The target was an HTH merR-type domain-containing protein from Alphaproteobacteria, or possibly one domain of it: MARSRHVYTLKEVAALIGENLELIEEVTANSDNIIDGEMIHVSDGSEYGTRALTQDGVECLQDLLADIRTWDGGIRAFLVGEQCDPGMIERVMADEKKR

The starting binder was a nanobody (VHH): EVQLVESGGGLVQPGGSLTLSCAASGFTFSDFIMAWYRQAPGKKRELVAGVFTDGIPMIMDSVKGRFTISRDNAKNSVYLQMNSLRAEDTAVYYCAAIESENEYTFRHYWGQGTLVTVSS

Here is the predicted structure of the unmutated complex.
């Protein structure tokens, strides 16, 4: 019998695992980055809605971020390749230096 | 200012149990996410479990089913109940308090840590 599961908004996840929220939002914008069924998109009346992850989705996200950090150019190269706004990239990278 | 004091660490045999406590002061405890991290020798610090301001927990897969986390806002304290301990749980355990810095970033405050050794 299925039971309800806790899901966590990206803001809650970012806070707990110590990641920048803009980075998490960019990584999860591509739903293929998270295992099927472990990310939920909530239509809440905002322009883009709210995304949430199960605990398994959080583990998946952490593993992916660890992998990205091993790539040539790390987080910065990833964000450049996604054609992210330069201001956003610099905000994320400023936070990344504090890690 | 912000102070976090861990206690409850010690030496325990495999399969045993320990309860870690973290007493907090210098901030409005109920407004902060609370968490336990651990760091084993030669490894990076890793999240073990967190508890949000509404009391909802998140338990990482490596300890799910063995550890639980809770908070008592009246006592400004967070607890980690550790059961079925294994040698690989040996680490310094750190209490953390987490607040929003701005819309996108968060600040972590750390305790000094308490050592848990699981050994025959």
């Amino acid at each position: 019998m299925a039971r309800s599961r806790h899901v966590y908004t990206l803001k809650e996840v970012a806070a707990l695992i110590g990641e920048n929220l803009e980075l998490i939002e960019e990584v999860t914008a591509n739903s293929d980055n998270i295992i099927d069924g472990e990310m939920i998109h909530v239509s809440d009346g905002s322009e883009y809605g709210t995304r949430a992850l199960t605990q398994d989705g959080v583990e998946c996200l952490q593993d992916l971020l660890a992998d990205i950090r091993t790539w040539d150019g790390g987080i910065r190269a990833f964000l450049v390749g996604e054609q992210c706004d330069p201001g956003m990239i610099e905000r994320v990278m400023a936070d990344e230096k504090k890690r | 200012e912000v102070q976090l004091v861990e206690s409850g660490g010690g030496l325990v045999q495999p399969g045993g149990s320990l309860t870690l406590s973290c007493a907090a002061s210098g901030f409005t405890f109920s407004d902060f996410i609370m968490a336990w991290y651990r760091q084993a020798p030669g490894k990076k610090r890793e999240l073990v479990a967190g508890v949000f301001t509404d009391g909802i927990p998140m338990i990482m897969d490596s300890v799910k089913g063995r550890f639980t986390i809770s908070r008592d806002n009246a006592k400004n304290s967070v607890y980690l109940q550790m059961n079925s301990l294994r040698a690989e749980d040996t680490a310094v355990y750190y209490c953390a308090a987490i607040e929003s810095e701005n819309e996108y970033t968060f600040r972590h405050y750390w305790g000094q840590g308490t050592l848990v050794t699981v050994s025959s």

The site was largely helical and centred on target Ala15 and Leu16. On one side, CDR2 and the adjoining framework met target Tyr8, Gln55 and Glu59; on the other, CDR3 reached target Lys11, Leu21 and Asp95. Residues are numbered sequentially along each chain, without an antibody scheme.

All structures and binding changes described here were computed, not measured. Each trial made one replacement in the best binder so far, termed the reference.

## Trial 1: Phe106 to Tyr

Phe106 in CDR3, which lay against target Lys11, Ala14 and Ala15, was replaced by Tyr. Predicted affinity fell sharply. The variant could not be placed reliably on the target, but Tyr adds only a hydroxyl, which suggested that the site lacked room or a hydrogen-bonding partner for it.

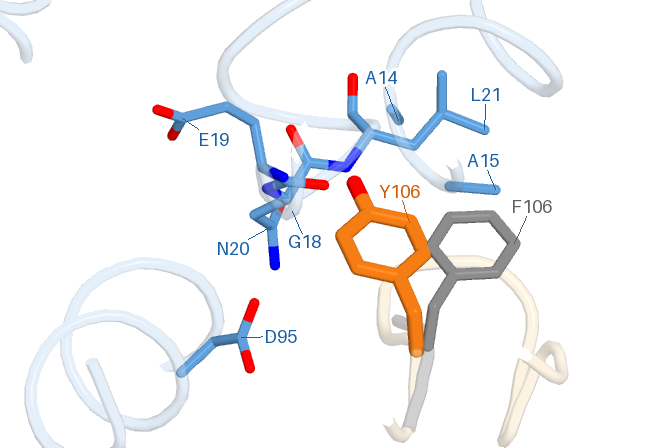
Phe106 to Tyr, overlaid on the reference pose, with the old side chain gray, the new one orange and target residues, including Ala14, Ala15 and Leu21, blue. Each close-up shows one of several predicted models, with close polar atoms joined by dashes; the text follows the consensus of the predictions, so the two can differ.

## Trial 2: Gly50 to Ala

Gly50 in CDR2 only grazed target Leu16 and was changed to Ala. The variant was predicted to bind far worse, and its position on the target was uncertain. Even a methyl group may have crowded target Leu16 or the binder side chains around it.

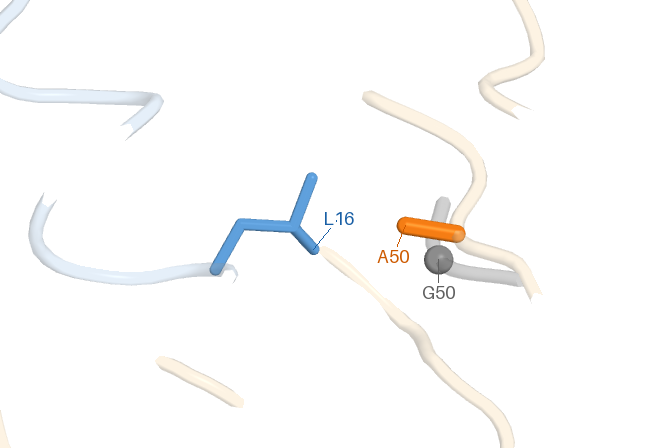
Gly50 to Ala beside target Leu16.

## Trial 3: Thr105 to Gly

Gly was introduced at Thr105, a CDR3 residue resting on target Asp95. Computed binding went down steeply. No dependable arrangement of the complex emerged; removing the side chain probably sacrificed its contact and also made the loop more flexible, and thus costlier to order.

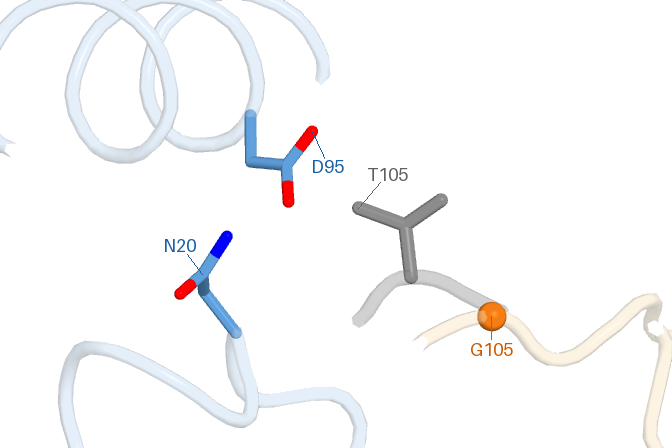
Thr105 to Gly with target Asn20 and Asp95.

## Trial 4: Met58 to Asp

Met58 in CDR2, in contact with target Tyr8, Leu16 and Val58, became Asp. The replacement was predicted to be strongly deleterious. Although the new contacts could not be established, a likely cause was the cost of stripping water from a carboxylate in a mostly nonpolar patch.

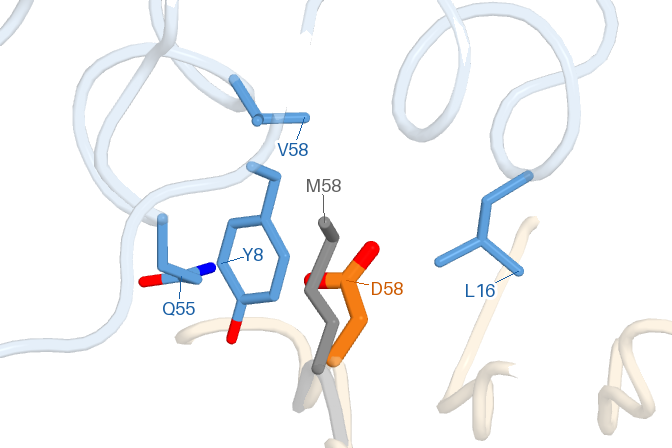
Met58 to Asp, overlaid on the reference pose, with target Tyr8, Leu16, Gln55 and Val58.

## Trial 5: Thr105 to His

Binder Thr105, the neighbour of target Asp95, was next replaced by His. Predicted affinity fell, though less than with Gly, and the bound geometry was unresolved. The imidazole ring may have fitted less readily than the compact, branched Thr.

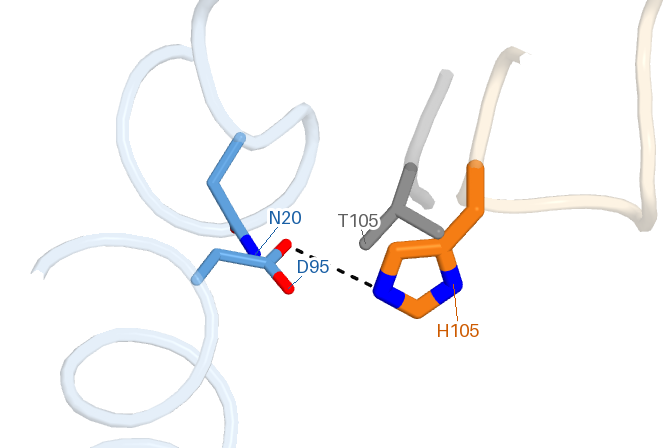
Thr105 to His near target Asn20 and Asp95.

## Trial 6: Phe106 to Leu

Leu took the place of binder Phe106, whose ring covered target Lys11, Ala14 and Ala15. This was predicted to diminish binding greatly, and it left no trustworthy model of the interface. Together with the Tyr result, it suggested that the small alanines formed a surface best matched by a flat, wholly nonpolar ring.

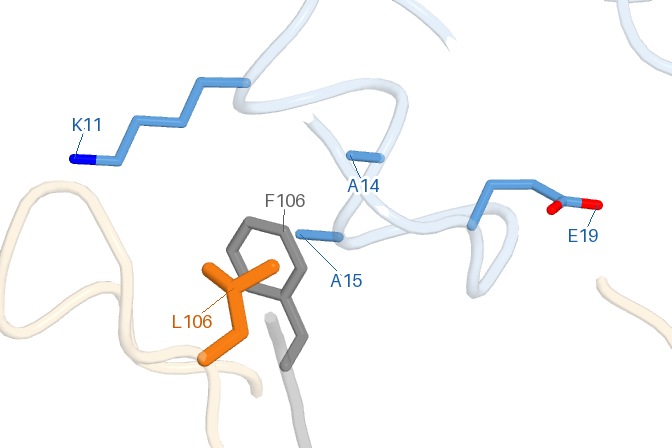
Phe106 to Leu with target Lys11, Ala14, Ala15 and Glu19.

## Trial 7: Ile59 to Val

Ile59 in CDR2, hydrogen-bonded through its backbone to target Gln55, was shortened to Val. The replacement was predicted to be about neutral and was not adopted. Val kept the same bond, which presumably depended little on the side chain.

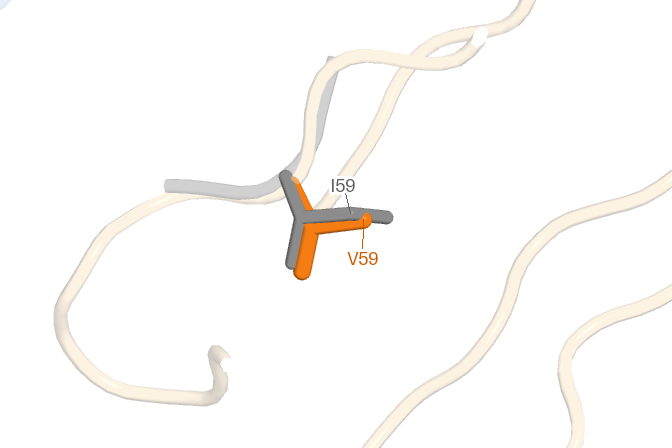
Ile59 to Val, with no target residue near enough to be drawn.

## Trial 8: Tyr104 to Met

Tyr104 in CDR3 lay against target Leu21 and Glu22 and shared a backbone-to-backbone hydrogen bond with the former. When it was changed to Met, computed binding went down by a wide margin. The complex was poorly defined; a flexible chain may have failed to supply the broad packing that steadied the backbone bond.

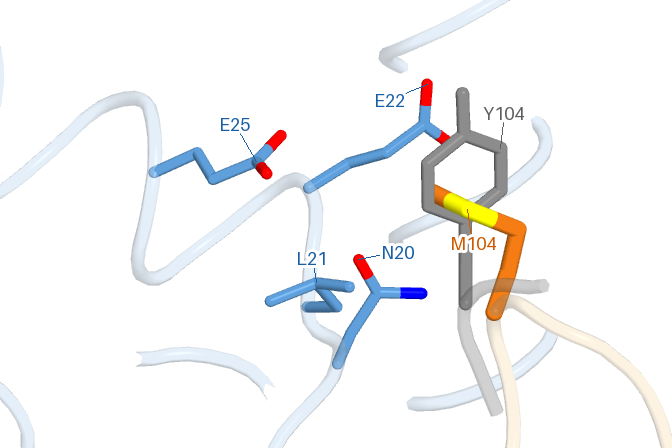
Tyr104 to Met with target Asn20, Leu21, Glu22 and Glu25.

## Trial 9: Ser100 to Asp

Ser100 in CDR3, in marginal contact with target Lys11, was replaced by Asp. The variant was predicted to bind worse. Without a reliable structure the cause remained unclear, but placing an acid near a lysine was evidently not enough for a gain.

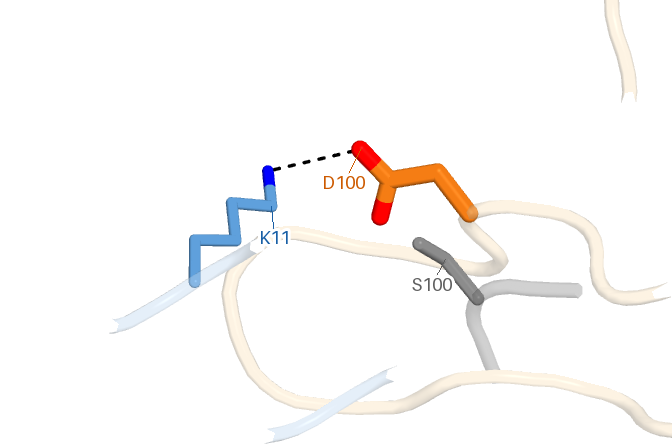
Ser100 to Asp beside target Lys11.

## Trial 10: Glu101 to Ser

Glu101 in CDR3, which formed a salt bridge with target Lys98, was changed to Ser. Predicted affinity fell markedly, and the binder had no well-supported orientation. Ser is short and uncharged, so loss of the ion pair was the simplest interpretation.

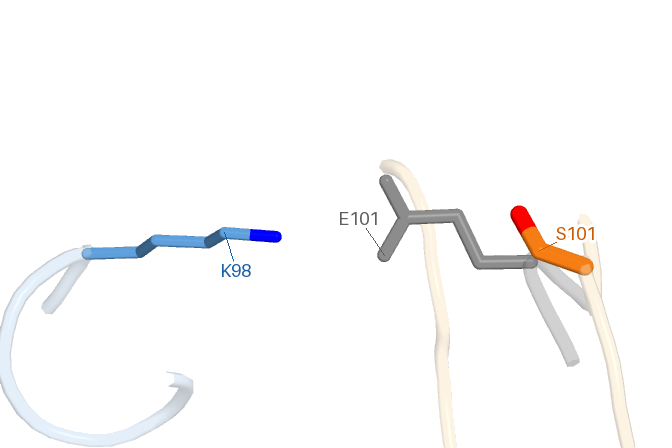
Glu101 to Ser, overlaid on the reference pose, with target Lys98.

## Trial 11: Asp31 to Pro

Asp31 in CDR1 made no persistent contact with the target and was replaced by Pro. Computed binding went up, and this variant succeeded the starting design as the reference. Pro31 had no lasting target partner either, so contacts did not explain the gain. Proline may have stiffened the loop, or the removal of a negative charge may have helped near a site rich in acidic residues.

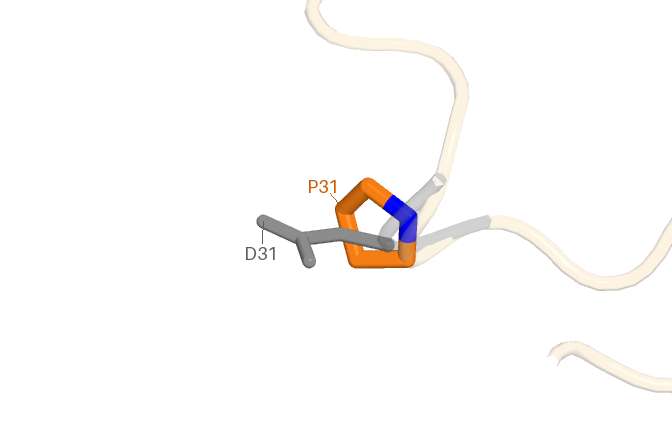
Asp31 to Pro, with no target residue within drawing distance.

## Trial 12: Gly50 to Asp

In the Pro31 reference, Asp was placed at Gly50, at the edge of contact with target Leu16. This was predicted to be highly deleterious, and no binding mode could be assigned with confidence. Given the similar result with Ala, lack of space was the likely common cause, perhaps compounded here by burial of a charge.

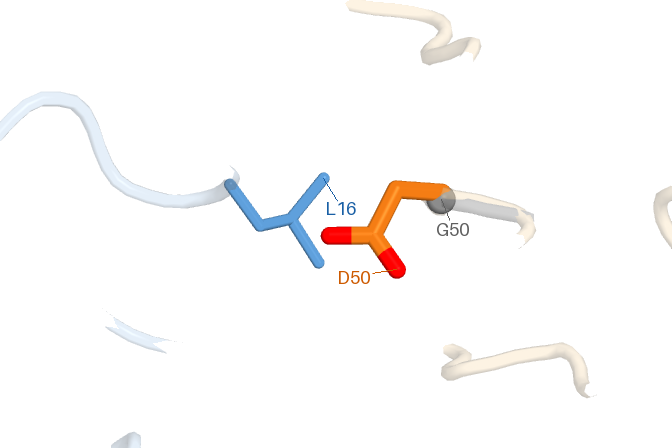
Gly50 to Asp, overlaid on the reference pose, next to target Leu16.

## Trial 13: Met58 to Leu

Binder Met58, which touched target Tyr8, Leu16 and Val58, was changed to Leu. Predicted affinity rose, and Leu58 joined Pro31 in the reference. The new residue still met target Tyr8 and Leu16 but exchanged Val58 for Gln55, while binder Ile98 lost contact with target Leu16. The benefit may have come from filling the nonpolar patch with a less flexible side chain.

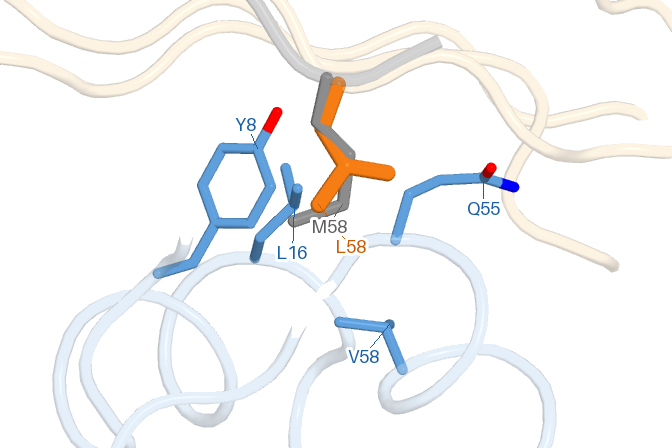
Met58 to Leu among target Tyr8, Leu16, Gln55 and Val58.

## Trial 14: Ile33 to Leu

Ile33 in CDR1, which brushed target Ala15 and Leu16, was replaced by its isomer Leu. The variant was predicted to bind much worse, and its contacts could not be read reliably. Since size and hydrophobicity hardly changed, moving the branch point probably disturbed a close fit.

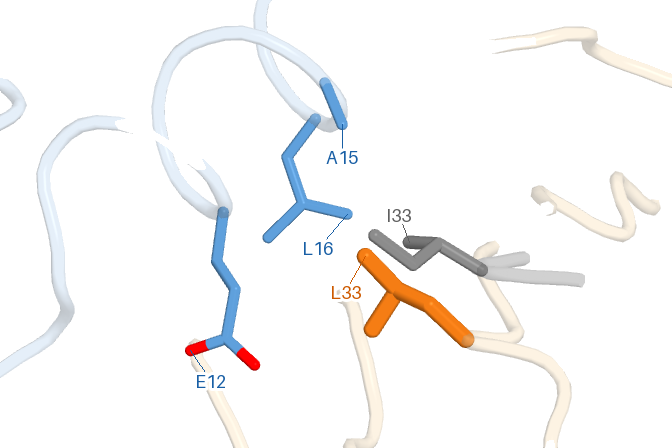
Ile33 to Leu with target Glu12, Ala15 and Leu16.

## Trial 15: Phe52 to Thr

Phe52 in CDR2, lying against target Tyr8, Glu12 and Leu16, was changed to Thr. The replacement was predicted to boost binding and was carried forward with Pro31 and Leu58. Thr52 touched only target Tyr8, but binder Ile33 now engaged target Glu12 and Leu16, and binder Ile98 regained target Leu16. The smaller residue apparently allowed these other side chains to settle against the helix.

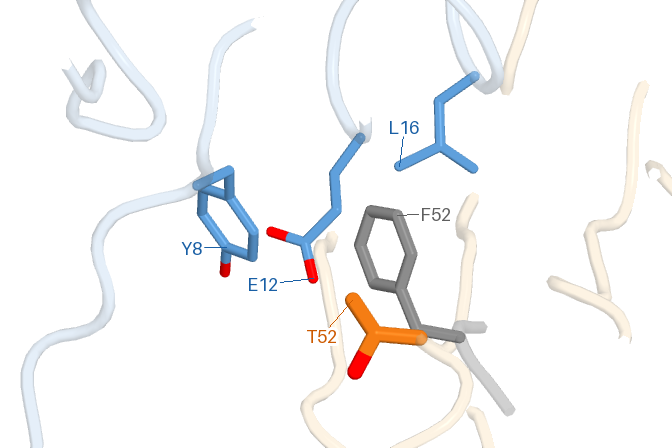
Phe52 to Thr with target Tyr8, Glu12 and Leu16.

## Trial 16: Ile98 to Val

Ile98 in CDR3, which spanned target Ala15 and Leu16, was shortened to Val. Computed binding went down. Val98 reached only target Ala15, binder Leu47 shifted from target Leu16 to Ile17, and binder His108 lost a hydrogen bond to the backbone of target Ala15. The extra carbon of Ile thus seemed to help seat the centre of the interface.

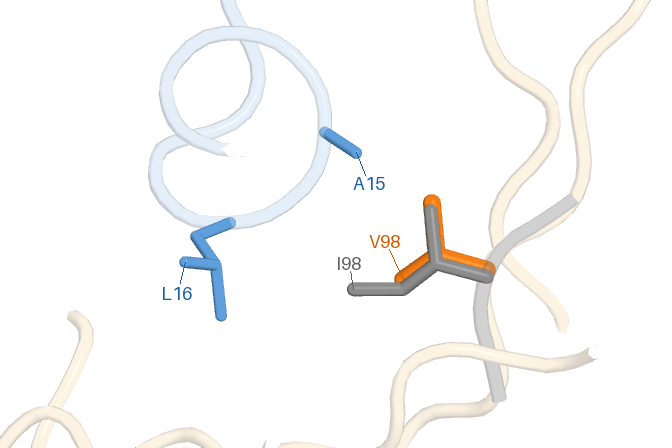
Ile98 to Val beside target Ala15 and Leu16.

## Trial 17: Thr105 to Ala

Binder Thr105, still resting on target Asp95, was replaced by Ala. This was predicted to diminish binding. Ala105 kept no stable target contact, and the backbone bond between binder Tyr104 and target Leu21 disappeared. In line with the Gly and His results, Thr probably served both to touch the target and to shape the adjacent backbone.

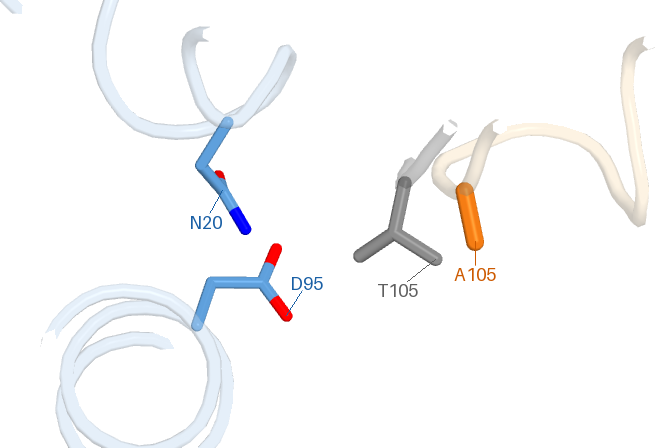
Thr105 to Ala with target Asn20 and Asp95.

## Trial 18: Leu58 to Ile

Binder Leu58, whose packing in the current reference was confined to target Tyr8, was changed to Ile. Predicted affinity fell steeply. Ile58 touched target Tyr8, Leu16 and Gln55, but binder Ile33 lost target Glu12 and binder Ile98 lost target Leu16. Branching nearer the backbone may have won local contacts at the expense of the wider fit.

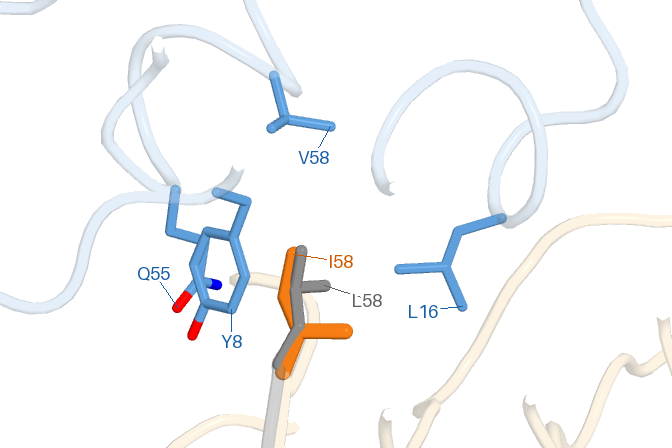
Leu58 to Ile among target Tyr8, Leu16, Gln55 and Val58.

## Trial 19: Leu58 to Trp

Trp was introduced at binder Leu58, next to target Tyr8. The variant was predicted to bind far worse and could not be positioned with any certainty. The indole was probably too large for a space that had accommodated Met and Leu.

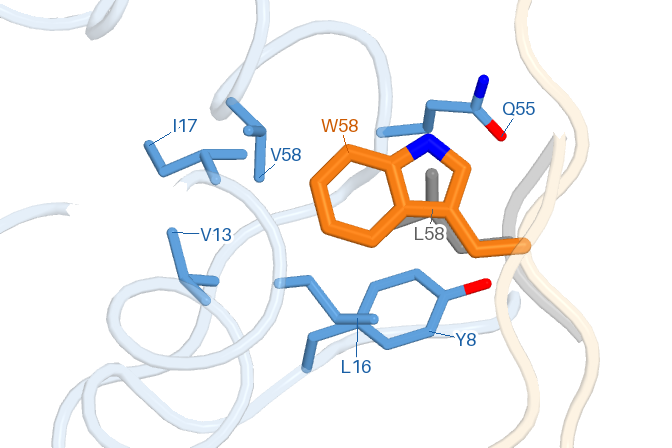
Leu58 to Trp with target residues including Tyr8, Val13, Leu16 and Ile17.

## What the predictions favoured

The best design combined Asp31 to Pro, Phe52 to Thr and Met58 to Leu. It had a confidently modelled interface and was predicted to bind far better than the starting nanobody.

Its sequence was: EVQLVESGGGLVQPGGSLTLSCAASGFTFSPFIMAWYRQAPGKKRELVAGVTTDGIPLIMDSVKGRFTISRDNAKNSVYLQMNSLRAEDTAVYYCAAIESENEYTFRHYWGQGTLVTVSS

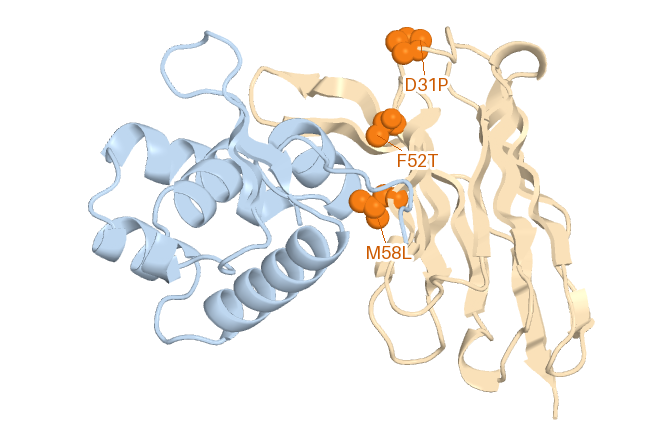
The final complex, with the target pale blue, the binder pale orange and the side chains that differ from the start as orange spheres.

The predictions favoured closely fitted aliphatic side chains around target Ala15 and Leu16, supplied by binder Ile33, Leu47 and Ile98, with Gly retained at position 50. Binder Tyr37 and His108 added hydrogen bonds to the target backbone there, although neither was varied. Beside target Tyr8, Leu was preferred at binder position 58 and the small Thr at 52, while the backbones of binder Pro57, Ile59 and Asp61 bonded to target Tyr8, Gln55 and Glu59, respectively. Away from the contacts, Pro was preferred to Asp at binder position 31.

In CDR3, the favoured pattern was an aromatic Tyr104 against target Leu21 and Glu22, a compact Thr105 against target Asp95, and an unsubstituted Phe106 ring over target Lys11, Ala14 and Ala15. Binder Ser100 and Glu101 also outperformed their replacements, although the salt bridge of Glu101 was not among the final contacts.

The changes to avoid in the binder, according to these predictions, were a side chain at position 50, a negative charge or a bulky ring at 58, and the loss of either ring at 104 and 106. Shape appeared to matter as much as hydrophobicity, since even an exchange between Leu and Ile at position 33 or 58 sharply lowered predicted affinity.